# Substitutions in a minibinder against acylphosphatase

The target is acylphosphatase from Methanococcales.

Target sequence: MATTYELKIHGIVQHVGFRDRIEDIGRGLGIDGVVYNYEDGTVRILANFDDEEIKEFFKKSIKFLEKKDNLIKIEEIEDRELKSHIEFPKGINRISADDLMELNKKLDEGVRYIKMIFGQMELMNEKLDRIIELLENKN

Starting binder: SIRKTLNELLDELKQLKKKIKKSEKFYKLALAVYEVIAEDNDDDDDDDDDDDDDDIAIISSIKGAIKLFKALYDLVSKVSKKVRRILKMLA

Backbone model:
């Protein structure tokens, strides 16, 4: 089972296309995780690594971005092992602070909406069963 | 025609499944971030316990929403299969 780490990247890393680069590196290395801008100006990455060697290669790949793009400056990459393993969708995917704030504010309303759609689908499912029965008996 | 309408419904159900999966993915990413926030607060021995309760509540709600998205995806898939069966029966 892979170990989940938090990477905290300091420097000129926000609003310079950095998260796009991180998504690309993650896709190329087969790493699953999430990348987001944090309010303190850092970029945070939560990701699963099979071993320390892959994690260190990932960090070196990120550091190399400074040589490819003069808008990116990386002052420090901190990492720490998390207490719990986290499952991620395939690939490193971004999520915005605005999206997280919106979710926090509207979660209850969103859940109610999902339940309404679920109920409508259950009714449709039942009506389709009746249509199938009628078609089968028409023989 | 009935077959045209049923095919249009299949397309709509396909789009709904895509939206459900996209939403589930977003909630999983959000859950990961909120779980890290909660882990950090466990190490904090400050006197403000209200923040810890809010973190636990939102994590629980997000997990519940993910379960609902998974169940809805399966239900829409089941509905789609029945629409296809009806199309075959009408052929």
């Amino acid at each position: 089972m892979a170990t989940t780490y938090e990477l905290k990247i300091h420097g000129i890393v926000q609003h310079v296309g950095f998260r796009d680069r991180i998504e690309d590196i993650g896709r190329g290395l087969g790493i699953d995780g999430v990348v987001y801008n944090y309010e303190d100006g850092t970029v945070r990455i939560l990701a699963n690594f099979d071993d320390e060697e892959i994690k260190e290669f990932f960090k070196k790949s990120i550091k190399f971005l400074e040589k490819k793009d003069n808008l990116i400056k990386i002052e420090e990459i901190e990492d720490r092992e998390l207490k719990s393993h986290i499952e991620f969708p395939k690939g490193i995917n971004r999520i915005s602070a605005d999206d997280l704030m919106e979710l926090n504010k509207k979660l209850d309303e969103g859940v109610r909406y999902i339940k309404m759609i679920f109920g409508q689908m259950e009714l449709m499912n039942e009506k389709l069963d009746r249509i199938i029965e009628l078609l089968e008996n028409k023989n | 025609s009935i077959r045209k309408t049923l095919n249009e419904l299949l397309d709509e159900l396909k789009q709904l499944k895509k939206k459900i999966k996209k939403s589930e993915k977003f909630y999983k990413l959000a859950l990961a971030v909120y779980e890290v926030i909660a882990e950090d607060n466990d190490d904090d021995d400050d006197d403000d316990d209200d923040d810890d309760d809010d973190d636990i509540a939102i994590i629980s709600s997000i997990k519940g929403a993910i379960k609902l998205f998974k169940a809805l995806y399966d239900l829409v898939s089941k509905v789609s299969k029945k629409v296809r069966r009806i199309l075959k029966m009408l052929a």

Every structure and outcome here is a computed prediction, untested by experiment.

## 1. L68R and L90M

What happens when the binder's second helix takes L68R and L90M?

Result: The pair is predicted to destabilize the complex and is dropped. L68 rests against target K115; arginine reaches target V111 and I114 but brings a positive charge near that lysine, probably causing repulsion. M90 also loses the leucine's contact with target L135.

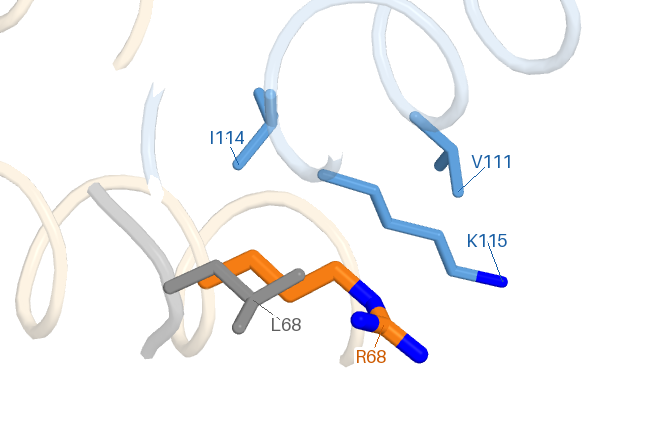
L68R with target V111, I114 and K115, showing the old side chain in gray, the new in orange and target residues in blue. The close-ups each come from a single predicted structure, whose polar contacts are dashed; the text follows the consensus of the predictions, so the two can differ.

## 2. L16Y and E39W

How do two aromatic substitutions in the first helix, L16Y and E39W, fare?

Result: They are predicted to diminish binding, so the starting design stays. W39 lies against target L82, S84 and I86 but gives up glutamate's hydrogen bond to the backbone of target K83. Position 16 only grazes the target with either side chain.

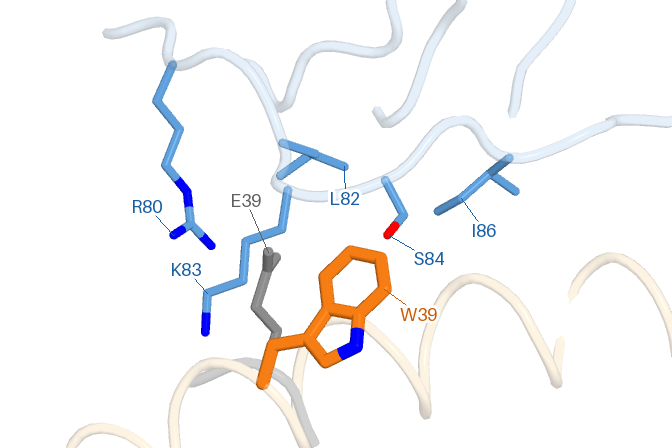
E39W with target L82, K83, S84 and I86.

## 3. A32L, I58N and K78Y

What follows from A32L, I58N and K78Y, spread over both helices?

Result: The substitutions are predicted to be neutral and are not kept. L32 adds target I86 to its contact with F88, and Y78 settles against target N125, while N58 nearly lets go of target N104. Gains and losses may cancel.

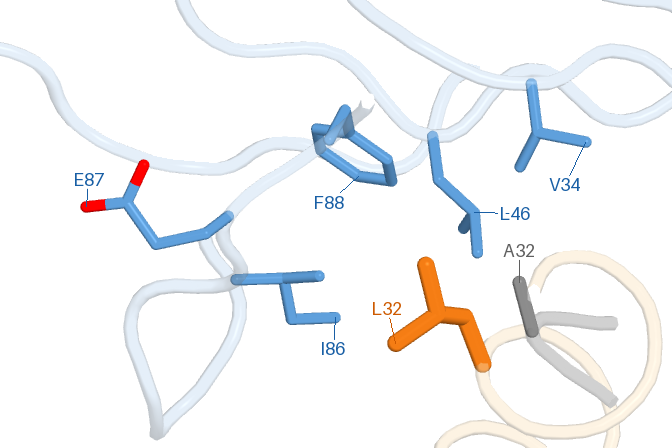
A32L with target I86 and F88.

## 4. E39K and D43E

Does a charge reversal, E39K, matter when paired with D43E?

Result: The pair is predicted to be harmless, but brings no gain and is left behind. K39 loses the hydrogen bond to the backbone of target K83, suggesting that this bond is dispensable. Neither residue at 43 makes a lasting target contact.

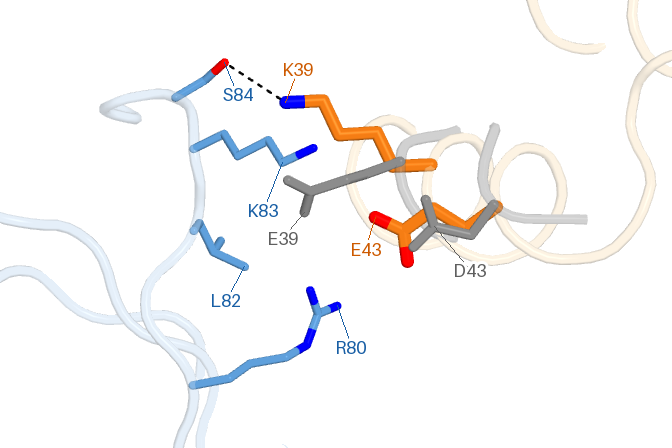
E39K and D43E with target R80, K83 and S84.

## 5. E35D and V36L

What do the conservative substitutions E35D and V36L do in the first helix?

Result: They are predicted to be very damaging and are discarded. V36 sits against L46 in a target strand; leucine also reaches target E6 and L82, perhaps crowding the site. The shorter D35 loses a faint contact with target I86.

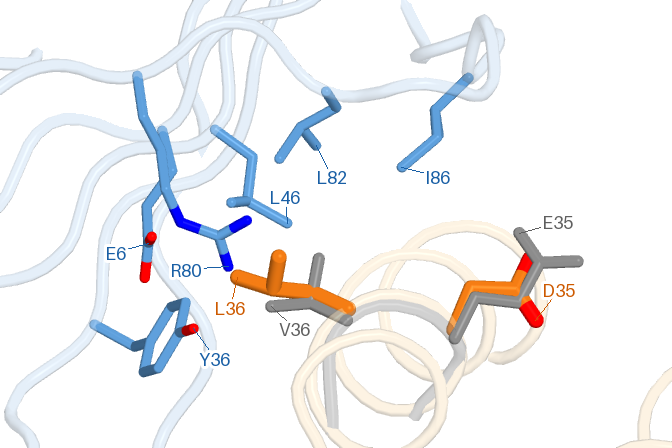
V36L and E35D with target E6, L46, L82 and I86.

## 6. A32T, E39K and I86V

How does the binder respond to A32T, E39K and I86V?

Result: This mutant is predicted to bind far more weakly, and the starting design stands. T32 trades target F88 for target I86, while the binder's shortened V86 loses target L128 and L135. K39 has no stable partner, but it was tolerated earlier, so suspicion falls on the other two.

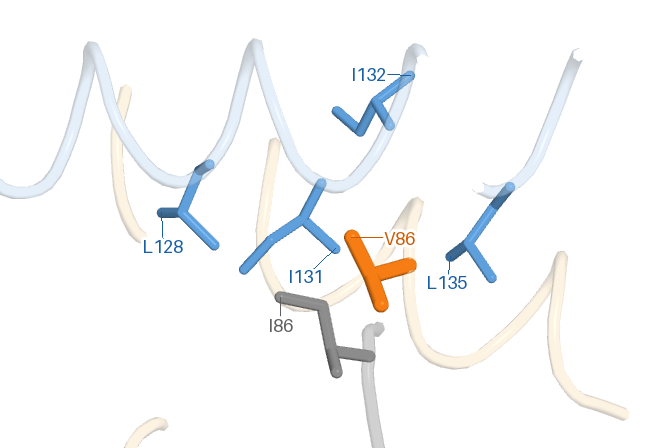
Binder I86V with target L128, I131, I132 and L135.

## 7. E35I, A71K and L72T

What about E35I in the first helix, with A71K and L72T in the second?

Result: The trio is predicted to stabilize the complex and becomes the best design so far. I35 makes hydrophobic contact with target I86, which glutamate only brushed. K71 stays on target F118, and the smaller T72 keeps F118 while exchanging target I117 and M121 for I114. Binder A32 and V36 also gain target I86 and L82, respectively. A closer fit to that loop may help, though no substitution can be credited alone.

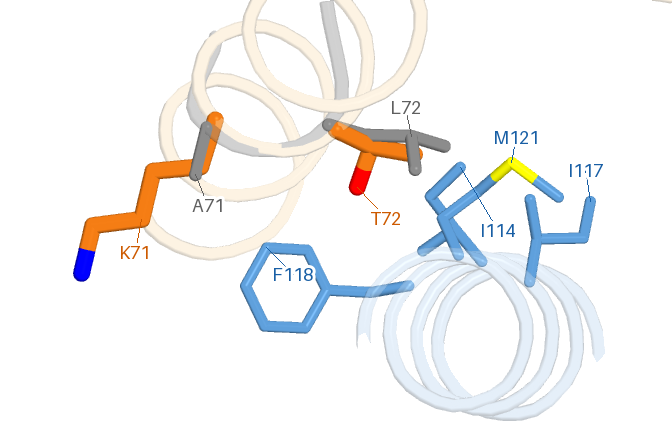
L72T and A71K with target I114, I117, F118 and M121.

## 8. V36F, T72I and M89L

On this new background, what do V36F, T72I and M89L bring?

Result: They are predicted to diminish binding sharply and are dropped. I72 adds target I117 and M121, while L89 loses target I132. F36 extends to target E6, as leucine did, again suggesting limited room at 36.

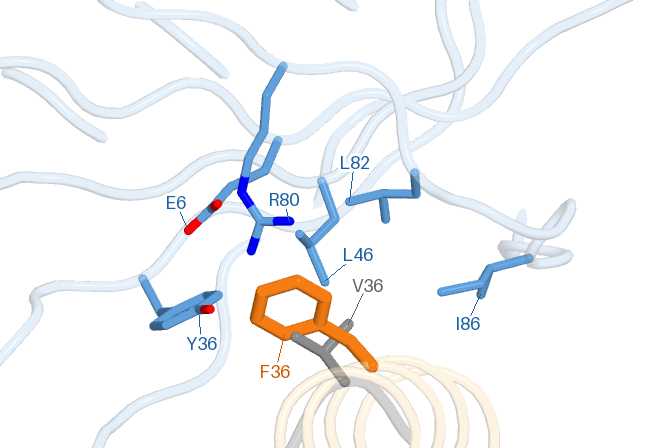
V36F with target E6, L46 and L82.

## 9. F26W and L29F

What if the first helix gains bulk through F26W and L29F?

Result: The pair is predicted to be very harmful and is not kept. F26 lies against target I95, D99 and L103, whereas tryptophan merely skims I95. F29 swaps target N93 for F88, and binder K25 loses its hydrogen bond to N93. The larger rings may shift the helix.

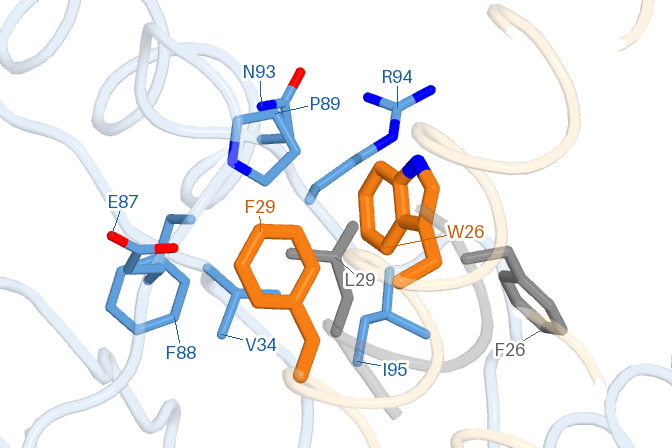
L29F and F26W with target V34, F88, P89, N93 and I95.

## 10. L16Y and A30V

How does L16Y behave alongside A30V?

Result: Both are predicted to be tolerated, without displacing the best design so far. Y16 keeps leucine's contact with target I117, and V30 sits more firmly on target L103, while binder F26 loses target I95. In hindsight, E39W looks the likelier culprit in mutant 2.

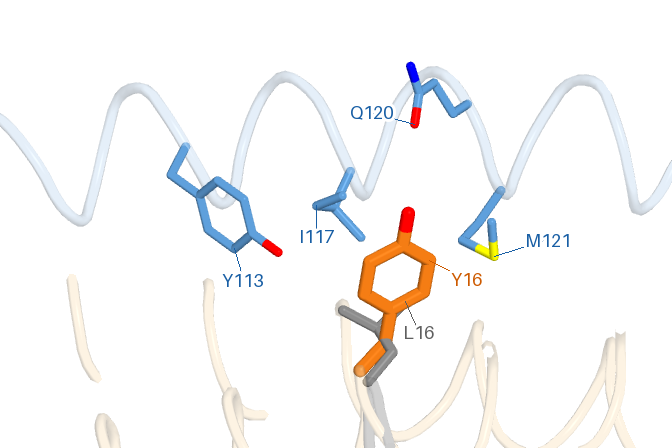
L16Y with target Y113, I117 and M121.

## 11. F26I and E39R

What is the effect of F26I and E39R, both in the first helix?

Result: Predicted binding hardly changes, and neither is adopted. I26 only brushes target I95 and L103. R39 keeps a hydrogen bond to target S84 but leaves K83. The contacts do not explain why these losses cost so little.

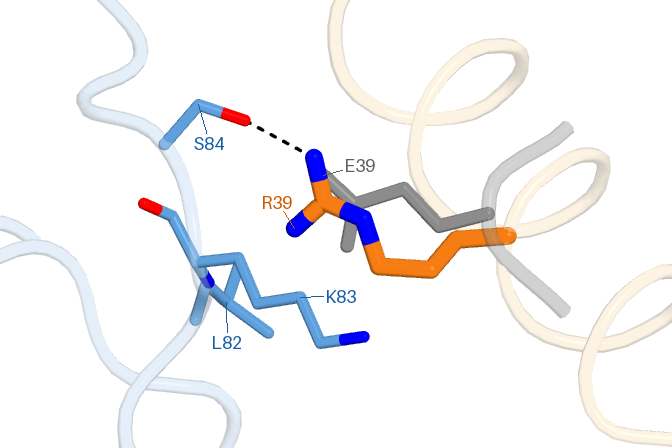
E39R with target L82, K83 and S84.

## 12. L29N, A30V and T72L

Where do L29N, A30V and T72L take the design?

Result: They are predicted to destabilize the complex greatly and are discarded. V30 engages target I95 and L103, and L72 adds target I117. N29, however, puts a polar amide against the target's nonpolar V34, P89 and I95, a likely penalty. Binder K25 again parts from target N93.

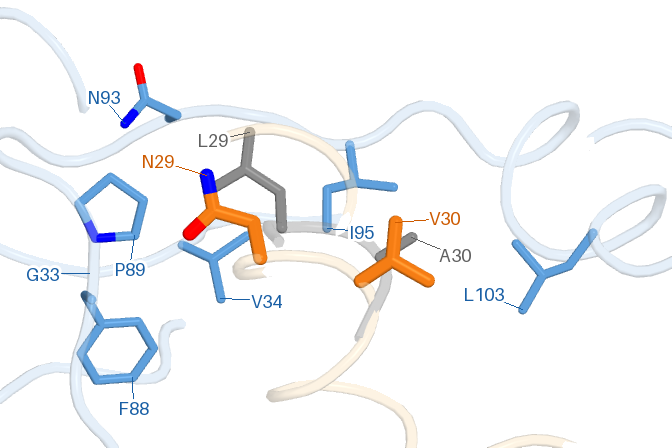
L29N and A30V with target V34, P89, N93, I95 and L103.

## 13. Y27W and A32N

How does the first helix take to Y27W and A32N?

Result: The mutant is predicted to bind much more weakly and is set aside. W27 keeps target L103 and L107 and adds K106. N32 loses target F88, as threonine did, and binder K25 loses target P89 and N93. Since leucine was tolerated at 32, polarity may matter more than size there.

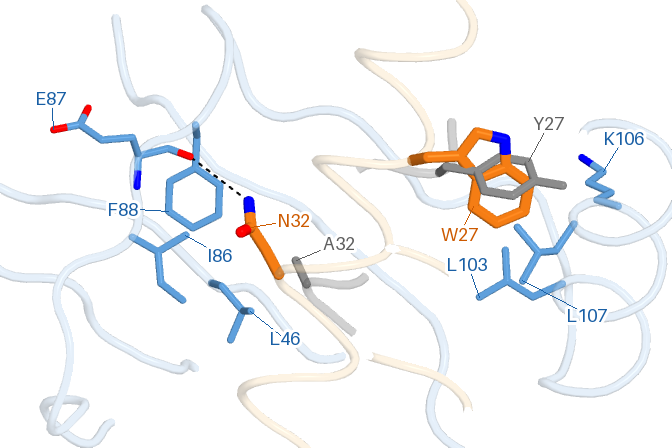
Y27W and A32N with target I86, F88, L103, K106 and L107.

## 14. Y27H, L29Y and E39D

What comes of combining Y27H, L29Y and E39D?

Result: The combination is predicted to be severely damaging and is dropped. H27 loses target L103, and the shorter D39 loses target K83 and S84. Y29 forms a hydrogen bond to target N93 while binder K25 loses its own, so the new bond may only replace an old one.

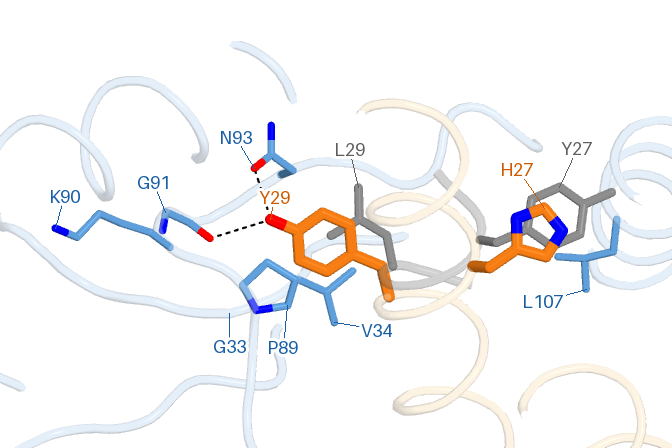
L29Y and Y27H with target V34, P89, N93 and L107.

## 15. K28F, T72F and K82R

What should we expect from K28F, T72F and K82R?

Result: They are predicted to diminish binding greatly, and none is kept. F28 still meets target P89, and R82 preserves lysine's hydrogen bond to target N125 and salt bridge to D129. F72 adds target I117 and M121, while binder S61 and L75 lose target L107 and N125, respectively. Bulk at 72 might displace the second helix, but the contacts offer no clear cause.

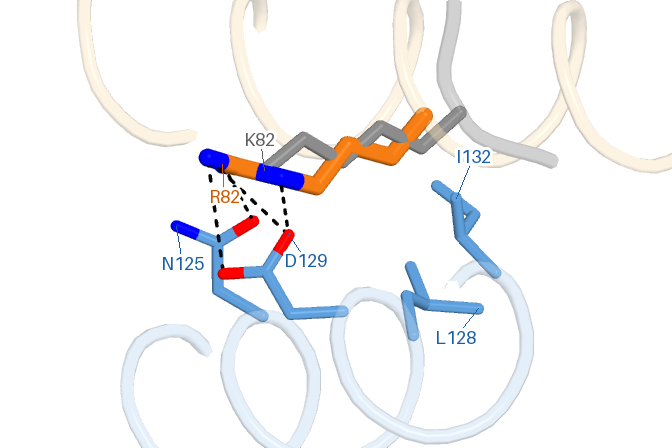
K82R with target N125, L128, D129 and I132.

## 16. Y34E and F69Y

What happens with one substitution in each helix, Y34E and F69Y?

Result: The pair is predicted to boost binding and joins the best design so far. Y69 retains the ring's contact with target I114 and adds a hydrogen bond to the backbone of target G110, where the absence of a side chain plausibly admits a hydroxyl. E34 exchanges a backbone hydrogen bond with target L100 for contact with L103. Either substitution could supply the gain.

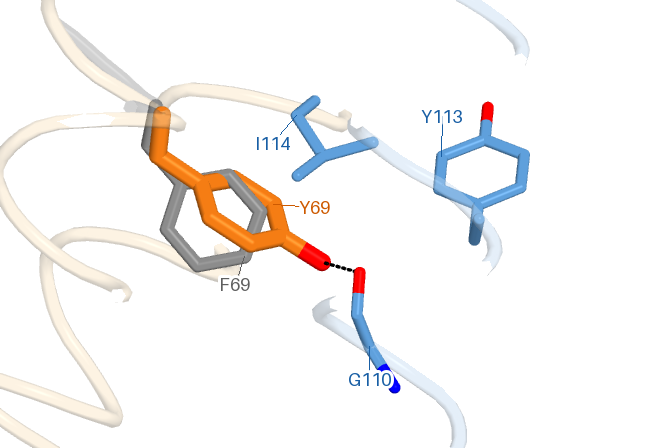
F69Y with target G110, Y113 and I114.

## 17. E8N, R85Y and M89L

Do E8N, R85Y and M89L, near the binder's ends, make a difference?

Result: They are predicted to be harmless but no better, and are not adopted. Position 8 has no stable target contact either way. Y85 replaces a salt bridge to target E136 with a hydrogen bond. L89 loses target I132 and E136 but holds L135, which may suffice.

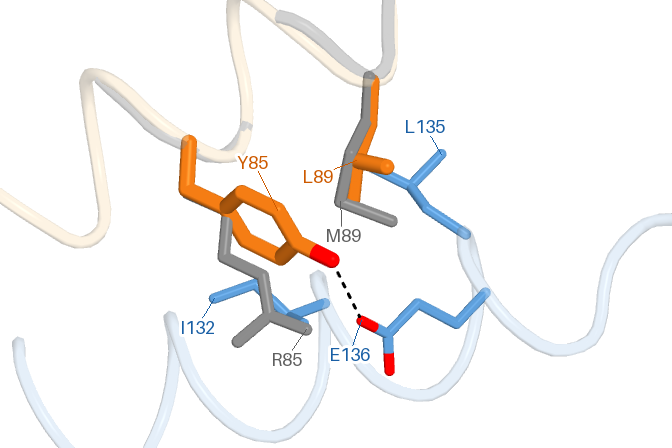
M89L and R85Y with target I132, L135 and E136.

## The resulting design

The best design overall is mutant 16, carrying Y34E, E35I, F69Y, A71K and L72T. It is predicted to bind far more tightly than the starting binder, and its interface is modelled with confidence.

Final sequence: SIRKTLNELLDELKQLKKKIKKSEKFYKLALAVEIVIAEDNDDDDDDDDDDDDDDIAIISSIKGAIKLYKKTYDLVSKVSKKVRRILKMLA

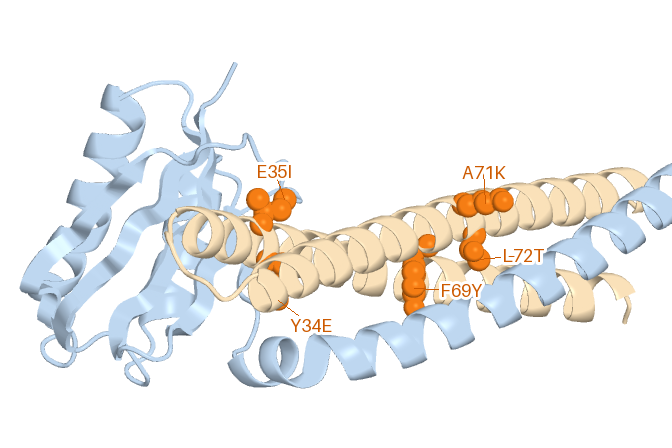
The final complex, with the target in pale blue, the binder in pale orange and side chains that differ from the start as orange spheres.

## What does this target want from a binder?

Along the binder's first helix, the predictions favor nonpolar side chains of modest size: L29 against target V34 and P89, A32 and I35 against target I86, and V36 against target L46 and L82. Binder F26 and Y27 meet the target helix around L103 to L107, and binder K25 hydrogen-bonds to target N93, a bond missing from many of the poorest mutants.

Along the second helix, they favor tyrosine at 69, reaching the backbone of target G110, and lysine and threonine at 71 and 72, beside target F118. Y69 arrived with E34, and K71 and T72 with I35, so the evidence supports these as groups. Binder L75, V79, V83, I86 and L90 form a hydrophobic stripe along target F118 to L135, flanked by salt bridges from binder K82 and R85 to target D129 and E136.

Binder positions 16, 30, 85 and 89 appear more forgiving, and 39 accepts lysine or arginine. The predictions argue against extra bulk at 36 or 72, polar residues at 32, aromatic or polar replacements at 29, a shorter side chain at 86, and positive charge at 68 beside target K115. Each warning is inferred from combined substitutions, but together they suggest that touching more of this target does not by itself improve predicted binding.